# Side-chain swaps in an antibody against a Hydra RNase P p14-like protein

The target is the ribonuclease P protein subunit p14-like from Hydra vulgaris. The site is a largely helical surface, flanked by loops, where hydrophobic side chains lie among acidic ones.

Target sequence: MGKKKNVDNSITLLVHLELEDATQLTQFEYECAILSALESLHGQIGSAINFDIESYDQSFAKLTLNKSDMIKFWSALSLYGYYEGKRCAFRVAYDCQKINH

Starting antibody Fv: VH: EVQLQESGPSLVKPSQTLSLTCSVTGDSIHKGFWSWIRKFPGNKLEYMGYIFSATISIYHPSLKSRISITRDTSKNQYYLQLNSVTTEDTATYYCASILRPVWGAGTTVTVSS VL: DIVLTQSPATLSVTPGDSVSLSCRASQSRGNELHWYQQKSHESPRLLIKYRSERASGIPSRFSGSGSGTDFTLSINSVETEDFGMYFCQQNNIRRHTFGGGTKLEIK

Modelled complex:
Amino acid sequence: MGKKKNVDNSITLLVHLELEDATQLTQFEYECAILSALESLHGQIGSAINFDIESYDQSFAKLTLNKSDMIKFWSALSLYGYYEGKRCAFRVAYDCQKINH
Amino acid sequence: EVQLQESGPSLVKPSQTLSLTCSVTGDSIHKGFWSWIRKFPGNKLEYMGYIFSATISIYHPSLKSRISITRDTSKNQYYLQLNSVTTEDTATYYCASILRPVWGAGTTVTVSS
Amino acid sequence: DIVLTQSPATLSVTPGDSVSLSCRASQSRGNELHWYQQKSHESPRLLIKYRSERASGIPSRFSGSGSGTDFTLSINSVETEDFGMYFCQQNNIRRHTFGGGTKLEIK
């Protein structure tokens, strides 16, 4: 009669940031670039989205977030074209294992 | 060389708003990460929050209801407002860049009747 | 939320002693663990960044180590100018935190 635990509400994404000058960001700077993208499209609702970096290396990150935020997150990163006056591109993909579907 | 300097009142009454200014020279605050930190009597440091990329501000959860960090890039200054202060807010307040880092000299603020 | 617990709270030593200061994090969060020194009447000074990299101008008697949740600042052969407060600090986009500090004082 008790409520069963639901399937995991998180999703894992692979996120690469390309900058025109190939600058290497620290993990902190990289996470702040993601916040800038989220706010740029969605304002404070976007920048309030929680995500966790599971791993980070040279502008490649494996990160997790709530499934309910995925569309806002992915769209904001995909549409973001300039970071601190430089052209940039976020490349977003599902983790190849896709266990969160 | 990058320098940060705090300015503002040294005495504030309880329930008032504490307002501090950080003046930055030698670099533009348009980019980068600009923070406020305070040191309590007893040598405890608290990271209050920071601002970057125009309007994004991140605050310590315990302060979120009464803190505001803003900037004015034309003056190359950023600001702390702390509402509804109590004697527990008596501290030395520092402004600091996050990644360099560079710290101001600090300004002591006493909250007292 | 990440809590940084430093121990001991106070460490009394004679110049020339070698010491180790502990910082324990409540969660592992990558390499964003840094060490600061603060002497009386001065602003904090960065000693060690990213767990083990000495900041520019920092003497080689300071070293950092650790991984996961356990981190150590080591000072080989303490000098008189080393007395003061030592803080570990973590950068996280939602919550930057300092440890409670260790006071290094002359015995």
């Amino acid at each position: 009669m008790g409520k069963k635990k639901n399937v995991d509400n998180s999703i894992t994404l692979l996120v690469h940031l390309e900058l025109e000058d190939a600058t290497q960001l620290t993990q902190f700077e990289y996470e702040c670039a993601i916040l800038s993208a989220l706010e740029s499209l969605h304002g404070q609702i976007g920048s309030a989205i929680n995500f966790d970096i599971e791993s980070y290396d040279q502008s490649f990150a494996k990160l997790t977030l709530n499934k309910s935020d995925m569309i806002k997150f992915w769209s904001a990163l995909s549409l973001y074209g300039y970071y601190e006056g430089k052209r940039c591109a976020f490349r977003v993909a599902y983790d190849c294992q896709k266990i969160n579907h | 060389e990058v320098q940060l300097q705090e300015s503002g009142p040294s005495l504030v009454k309880p329930s008032q708003t504490l307002s501090l200014t950080c003046s930055v020279t030698g670099d533009s605050i348009h980019k980068g990460f600009w923070s406020w930190i305070r040191k309590f009597p007893g040598n405890k440091l608290e990271y209050m929050g920071y601002i970057f990329s125009a309007t994004i501000s991140i605050y310590h959860p315990s302060l979120k209801s009464r803190i505001s960090i803003t900037r004015d890039t034309s003056k190359n200054q950023y600001y702390l407002q702390l509402n509804s202060v109590t004697t527990e807010d008596t501290a030395t307040y520092y402004c600091a860049s996050i990644l360099r880092p560079v710290w101001g000299a600090g300004t002591t603020v006493t909250v007292s009747s | 939320d990440i809590v940084l617990t430093q121990s001991p709270a106070t460490l009394s030593v004679t110049p020339g002693d070698s010491v180790s200061l502990s910082c324990r994090a409540s969660q592992s969060r990558g390499n964003e663990l840094h060490w600061y020194q603060q002497k009386s009447h001065e602003s904090p000074r960065l000693l060690i960044k990213y767990r083990s990299e000495r900041a520019s101008g920092i003497p080689s008697r300071f070293s950092g180590s650790g991984s996961g949740t356990d981190f150590t600042l080591s000072i080989n052969s303490v000098e008189t100018e080393d007395f003061g407060m030592y803080f570990c600090q973590q950068n996280n986009i939602r919550r930057h935190t300092f440890g409670g500090g260790t006071k290094l004082e002359i015995k």

All structures and outcomes here are computed, and none has been confirmed by experiment. Binder residues carry a VH or VL label and are numbered sequentially along each chain, while unlabelled residues belong to the target. Each trial modifies the template, meaning the best design so far.

## The VH contacts along the helix

Trial 1 combines VH F33L, VH F52L and VH I56W, and this variant, set against the template, is predicted to be a far weaker binder. In the template, VH F33 (CDR-H1) lies against F28, E29 and C32. In CDR-H2, VH F52 covers C32 and L35, and VH I56 meets S36 and E39. Removing two rings while adding a bulky one may spoil the fit, but the variant cannot be placed reliably enough to tell.

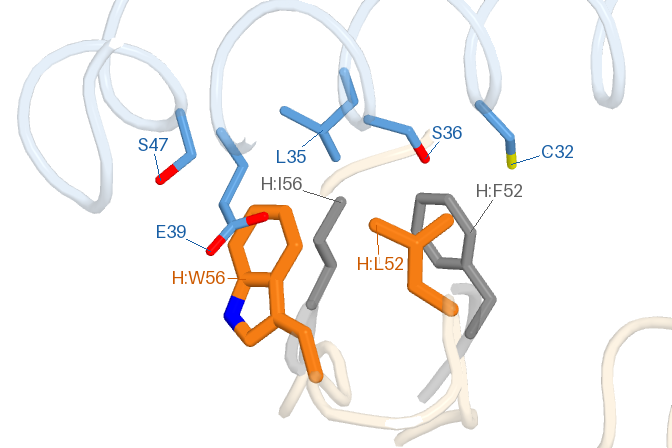
VH I56W and VH F52L near C32, L35, S36 and E39, with old side chains gray, new ones orange and target residues blue. These views use one predicted model apiece and draw its polar contacts as dashes; a bond that most other predictions lack is treated as absent in the text.

## CDR-L3 and the surrounding loops

In trial 2, introducing VL N92D produces no net change in predicted binding. The asparagine has no consistent partner, and the aspartate sits near the similarly charged E31 without apparent cost. The template stays.

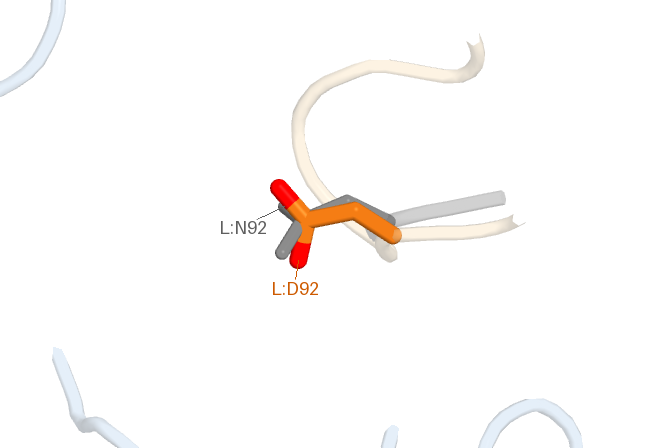
VL N92D, with no target residue near enough to draw.

Following VH I98A, VL R29N and VL H96M in trial 3, the target is expected to be bound far worse. The swaps alter two contacts with F28, from VH I98 and VL H96, and remove the arginine that pairs with D52. No dependable model of the complex emerges, so the damage cannot be assigned.

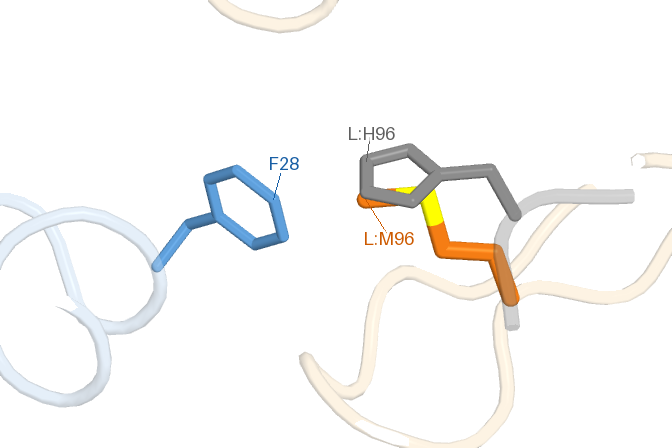
VL H96M beside F28.

Trial 4 brings VH F52S, VL N92R and VL R94F, and modelled affinity sinks below the template's. The antibody docks differently: VH S52 hydrogen-bonds to E39, while VL R92 bonds to the F51 backbone and forms a salt bridge with D52. These gains apparently do not repay the loss of ring packing against C32 and L35, and of VL R94's hydrogen bonds to the S47 and I49 backbone.

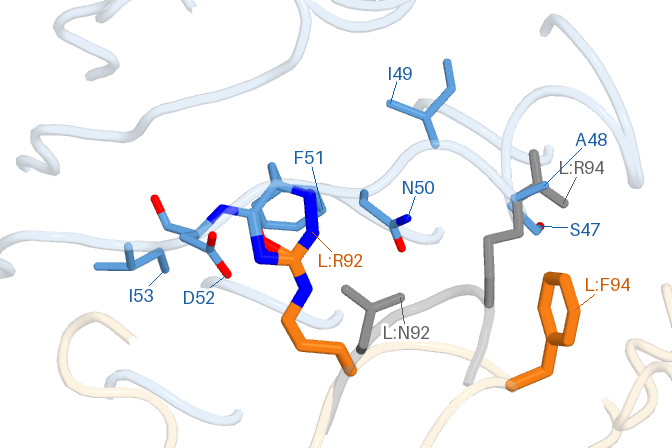
VL R94F and VL N92R along S47 to I53, with the old binder overlaid on the new pose.

## Around F28 and Y83

If VH F33Y is introduced, as in trial 5, predicted binding improves. The ring keeps its contacts with F28, E29 and C32, and the added hydroxyl hydrogen-bonds to Y83. Nearby, a bond from the VH G32 backbone to E84 replaces one from VH K31. The likely benefit is a polar contact that costs no packing. This variant becomes the template.

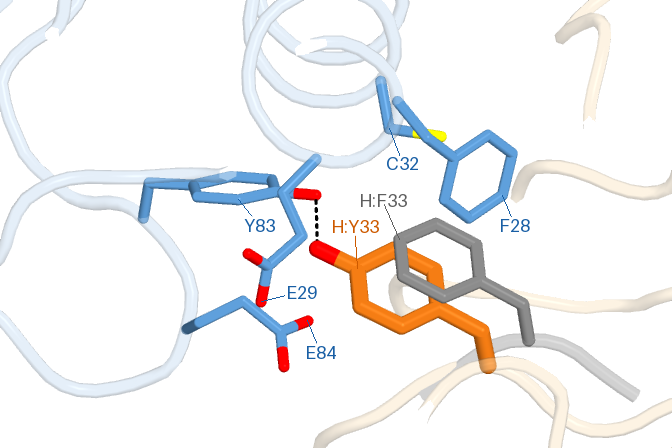
VH F33Y among F28, E29, C32, Y83 and E84.

Trial 6, with VH Y33H, VL E32S and VL R94N, gives a weaker predicted binder than the template. The pose shifts, and histidine retains only F28, losing the Y83 bond. Serine, shorter than glutamate, drops the hydrogen bond to the F28 backbone. VL N94 still bonds to the A48 to N50 stretch, but that does not rescue the combination.

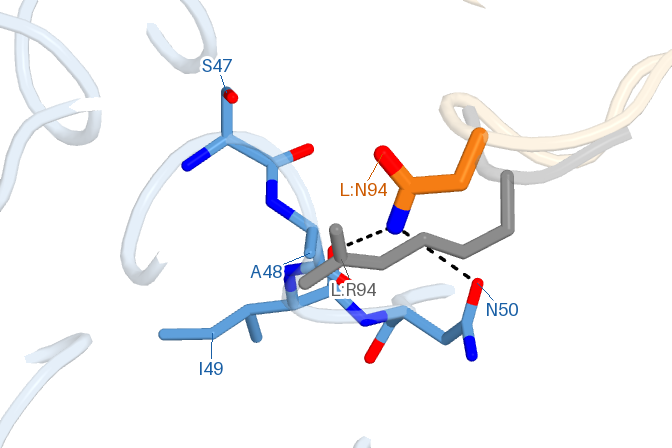
VL R94N beside S47 to N50, with the old binder overlaid on the new pose.

In trial 7, VH Y50F, VL R29H and VL I93E together produce a loss in computed binding. VH F50 keeps F28 and adds C32, but VL H29 loses the salt bridge that arginine makes with E31 in this template. VL I93 had nestled against F28, E31, L35 and F51, whereas glutamate only grazes E31. An acid is plausibly unwelcome on a greasy patch beside another acid.

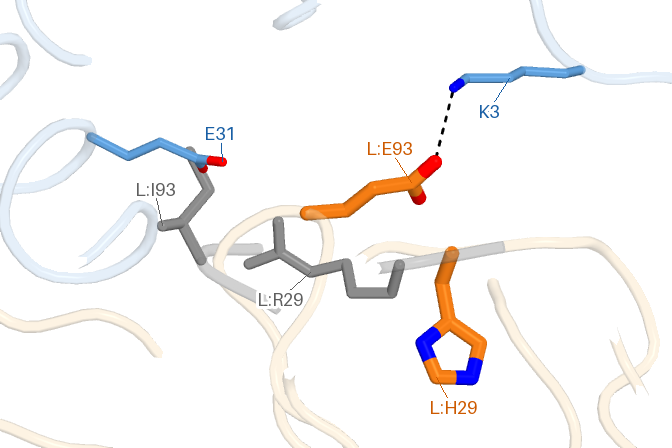
VL I93E and VL R29H, shown with K3 and E31.

## CDR-H2 and the helix face

After trial 8's VH G32H, VH T55H and VH I58V, the target is predicted to be bound far worse. VH H32 preserves the backbone bond to E84, VH H55 leans on E39, and valine gives up a faint contact with L35. The cost may be indirect, since VH Y33 loses Y83, VH I98 loses F28 and VH K31 loses E84.

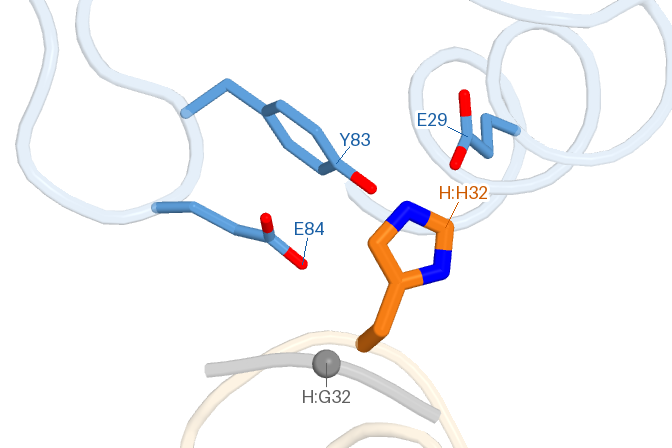
VH G32H near E29, Y83 and E84.

Trial 9 is VH F52I alone, and its expected affinity falls below the template's. Isoleucine holds C32 but no longer reaches L35. Contacts from CDR-H1 to E84 and the VL R29 salt bridge also go. With these neighbours, the smaller side chain seems to cover too little of the helix.

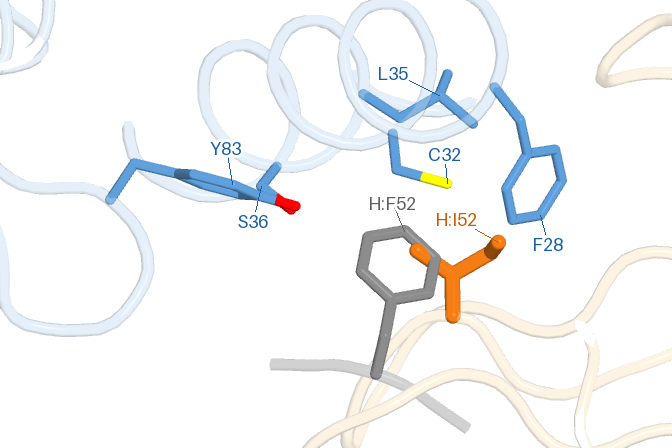
VH F52I facing F28, C32, L35, S36 and Y83.

When VH F52Y, VH S53P and VL R94K are introduced in trial 10, modelled binding weakens sharply. The local contacts explain little: tyrosine keeps C32 and L35 and adds a bond to the C32 backbone, while lysine keeps arginine's backbone bonds and adds N50. Proline might strain CDR-H2, and CDR-H1 again loses its E84 contacts, but no cause is isolated.

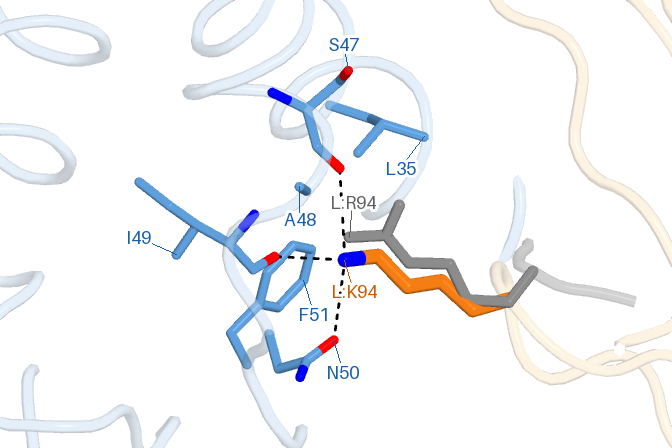
VL R94K beside L35 and the S47 to F51 stretch.

## The C32 and L35 patch from both chains

Trial 11's variant, carrying VL N91L, VL I93A and VL R94K, is a stronger predicted binder than the template. Leucine offers F28 a nonpolar partner in place of an amide. Alanine sheds some of isoleucine's packing but touches E31 and C32, and its backbone bonds to E31. Lysine retains the S47 and I49 backbone bonds while resting against L35. CDR-L3 may simply seat better as a whole, and all three swaps carry forward.

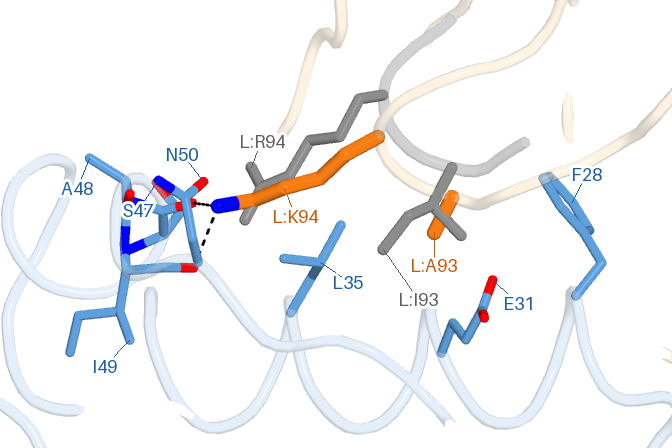
VL R94K and VL I93A with F28, E31, L35 and S47 to N50.

Added to that template in trial 12, VH F52I, VH I56L and VL H96L produce a gain in predicted binding. VH I52 now reaches both C32 and L35, and VH L56 trades S36 for L35 while keeping E39. VL L96 meets F28, with which the histidine had lost steady contact, and VH T55 bonds to E39. All three swaps join the template. VH F52I was unfavorable alone in trial 9, so either its new surroundings suit it or the other swaps outweigh its cost.

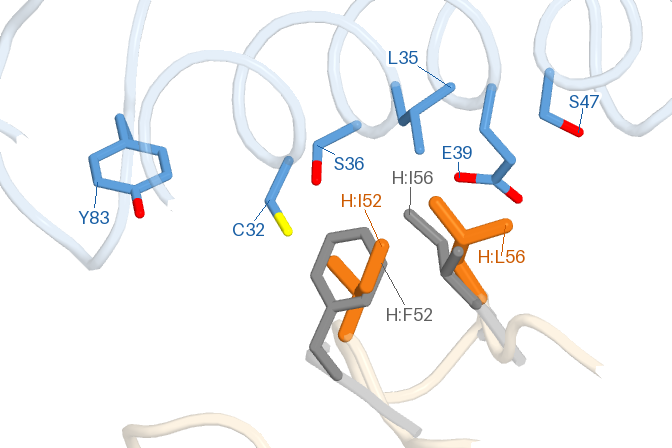
VH I56L and VH F52I along C32, L35, S36 and E39.

## The rim, from Q27 to N50

Following VH I98P, VL N31R and VL Y50G in trial 13, the target is expected to be bound worse. Proline in CDR-H3 loses F28, arginine only brushes Q27, E31 and I53, and glycine removes a light touch on T26. VL E32 also loses its packing and hydrogen bond with F28, so a looser grip on that residue is a reasonable explanation.

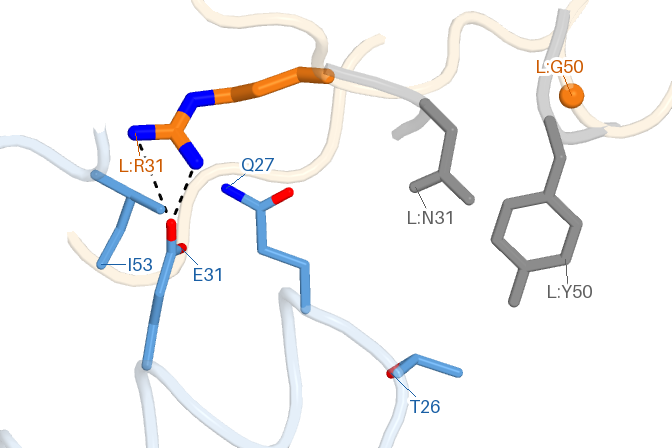
VL N31R and VL Y50G near T26, Q27, E31 and I53.

With VH L99S, VL G30E and VL K94D in trial 14, computed affinity drops below the template's. Serine gives up leucine's packing against F28 and E29, and VL E30 finds no partner. VL K94 had bonded to N50 and the backbone of S47, A48 and I49. Aspartate makes none of these bonds, as expected for a side chain that cannot donate to carbonyl oxygens.

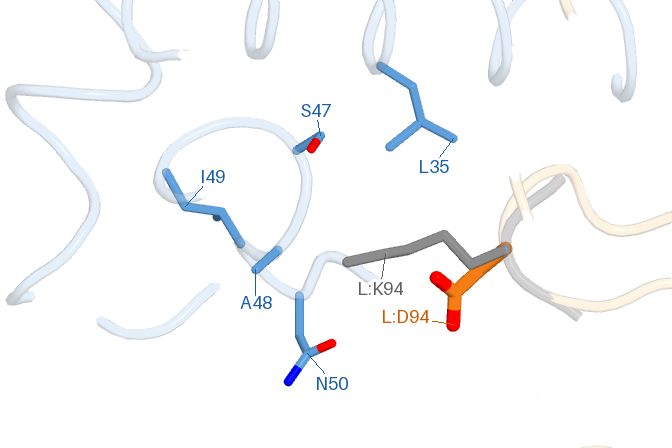
VL K94D beside L35 and S47 to N50.

## The hydrophobic centre and its edge

If VH Y50R, VH L56Q and VL Y50F go in, as in trial 15, predicted binding weakens greatly. VH Y50 had covered F28 and C32, whereas arginine merely skims C32 and L35. Glutamine keeps E39 but loses L35, and VH I52 slips off both C32 and L35. VL F50 settles against T26, which seems poor compensation for putting polar groups over the hydrophobic patch.

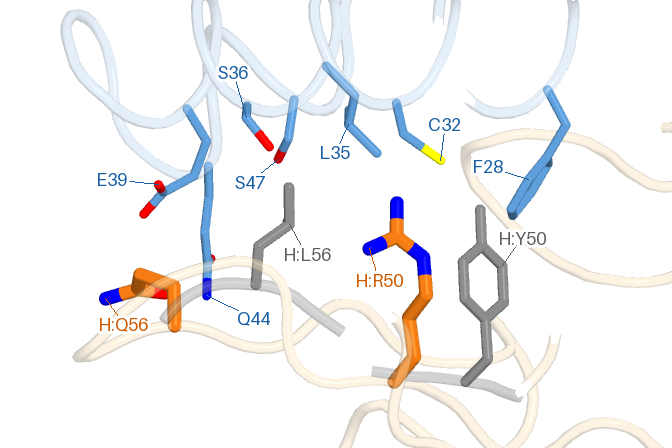
VH L56Q and VH Y50R facing F28, C32, L35 and E39.

Trial 16 combines VH I98A, VL E32Q and VL L96H, and the variant is a weaker binder than the template in the prediction. Alanine and histidine both still touch F28, though a smaller and a more polar partner may bury it less well. Glutamine keeps the bond to the F28 backbone but loses the one to Q27, along with the packing against F28. The template stays.

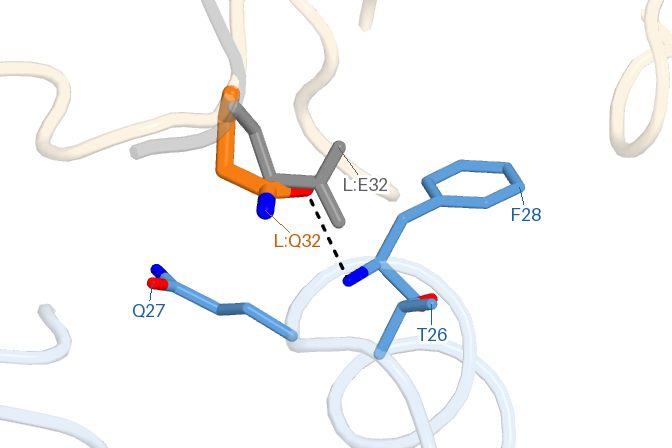
VL E32Q next to T26, Q27 and F28.

## The whole interface

The best design is the trial 12 variant, predicted to bind far better than the start, with a confidently modelled interface. It carries VH F33Y, VH F52I, VH I56L, VL N91L, VL I93A, VL R94K and VL H96L.

Final sequence: VH: EVQLQESGPSLVKPSQTLSLTCSVTGDSIHKGYWSWIRKFPGNKLEYMGYIISATLSIYHPSLKSRISITRDTSKNQYYLQLNSVTTEDTATYYCASILRPVWGAGTTVTVSS VL: DIVLTQSPATLSVTPGDSVSLSCRASQSRGNELHWYQQKSHESPRLLIKYRSERASGIPSRFSGSGSGTDFTLSINSVETEDFGMYFCQQLNAKRLTFGGGTKLEIK

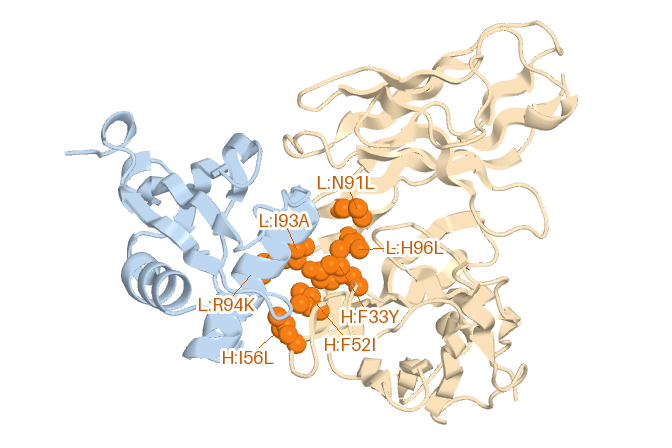
The final complex, with the target pale blue, the binder pale orange and side chains that differ from the start as orange spheres.

The predictions favor a hydrophobic enclosure for F28, built from the rings of VH Y33 and VH Y50 and the aliphatic VH I98, VH L99, VL L91 and VL L96. Next to it, VH I52, VH L56 and VH I58 cover the C32 and L35 patch, and the small VL A93 fits against E31.

Around that centre, they favor hydrogen bonds: VH Y33 to Y83, VH T55 to E39, VL E32 to the Q27 and F28 backbone, and a long, positive donor at VL 94 for S47 to N50. Only the tyrosine at VH 33 shows its benefit in isolation, so the other preferences are inferred from contacts and grouped swaps.

On that evidence, avoid charged or polar replacements over the hydrophobic patch, acids at VL 93 or VL 94, truncating the CDR-H3 side chains that meet F28, and proline at VH 53 or VH 98. Although the site is acidic, the predictions favor preserving its packing over adding arginines.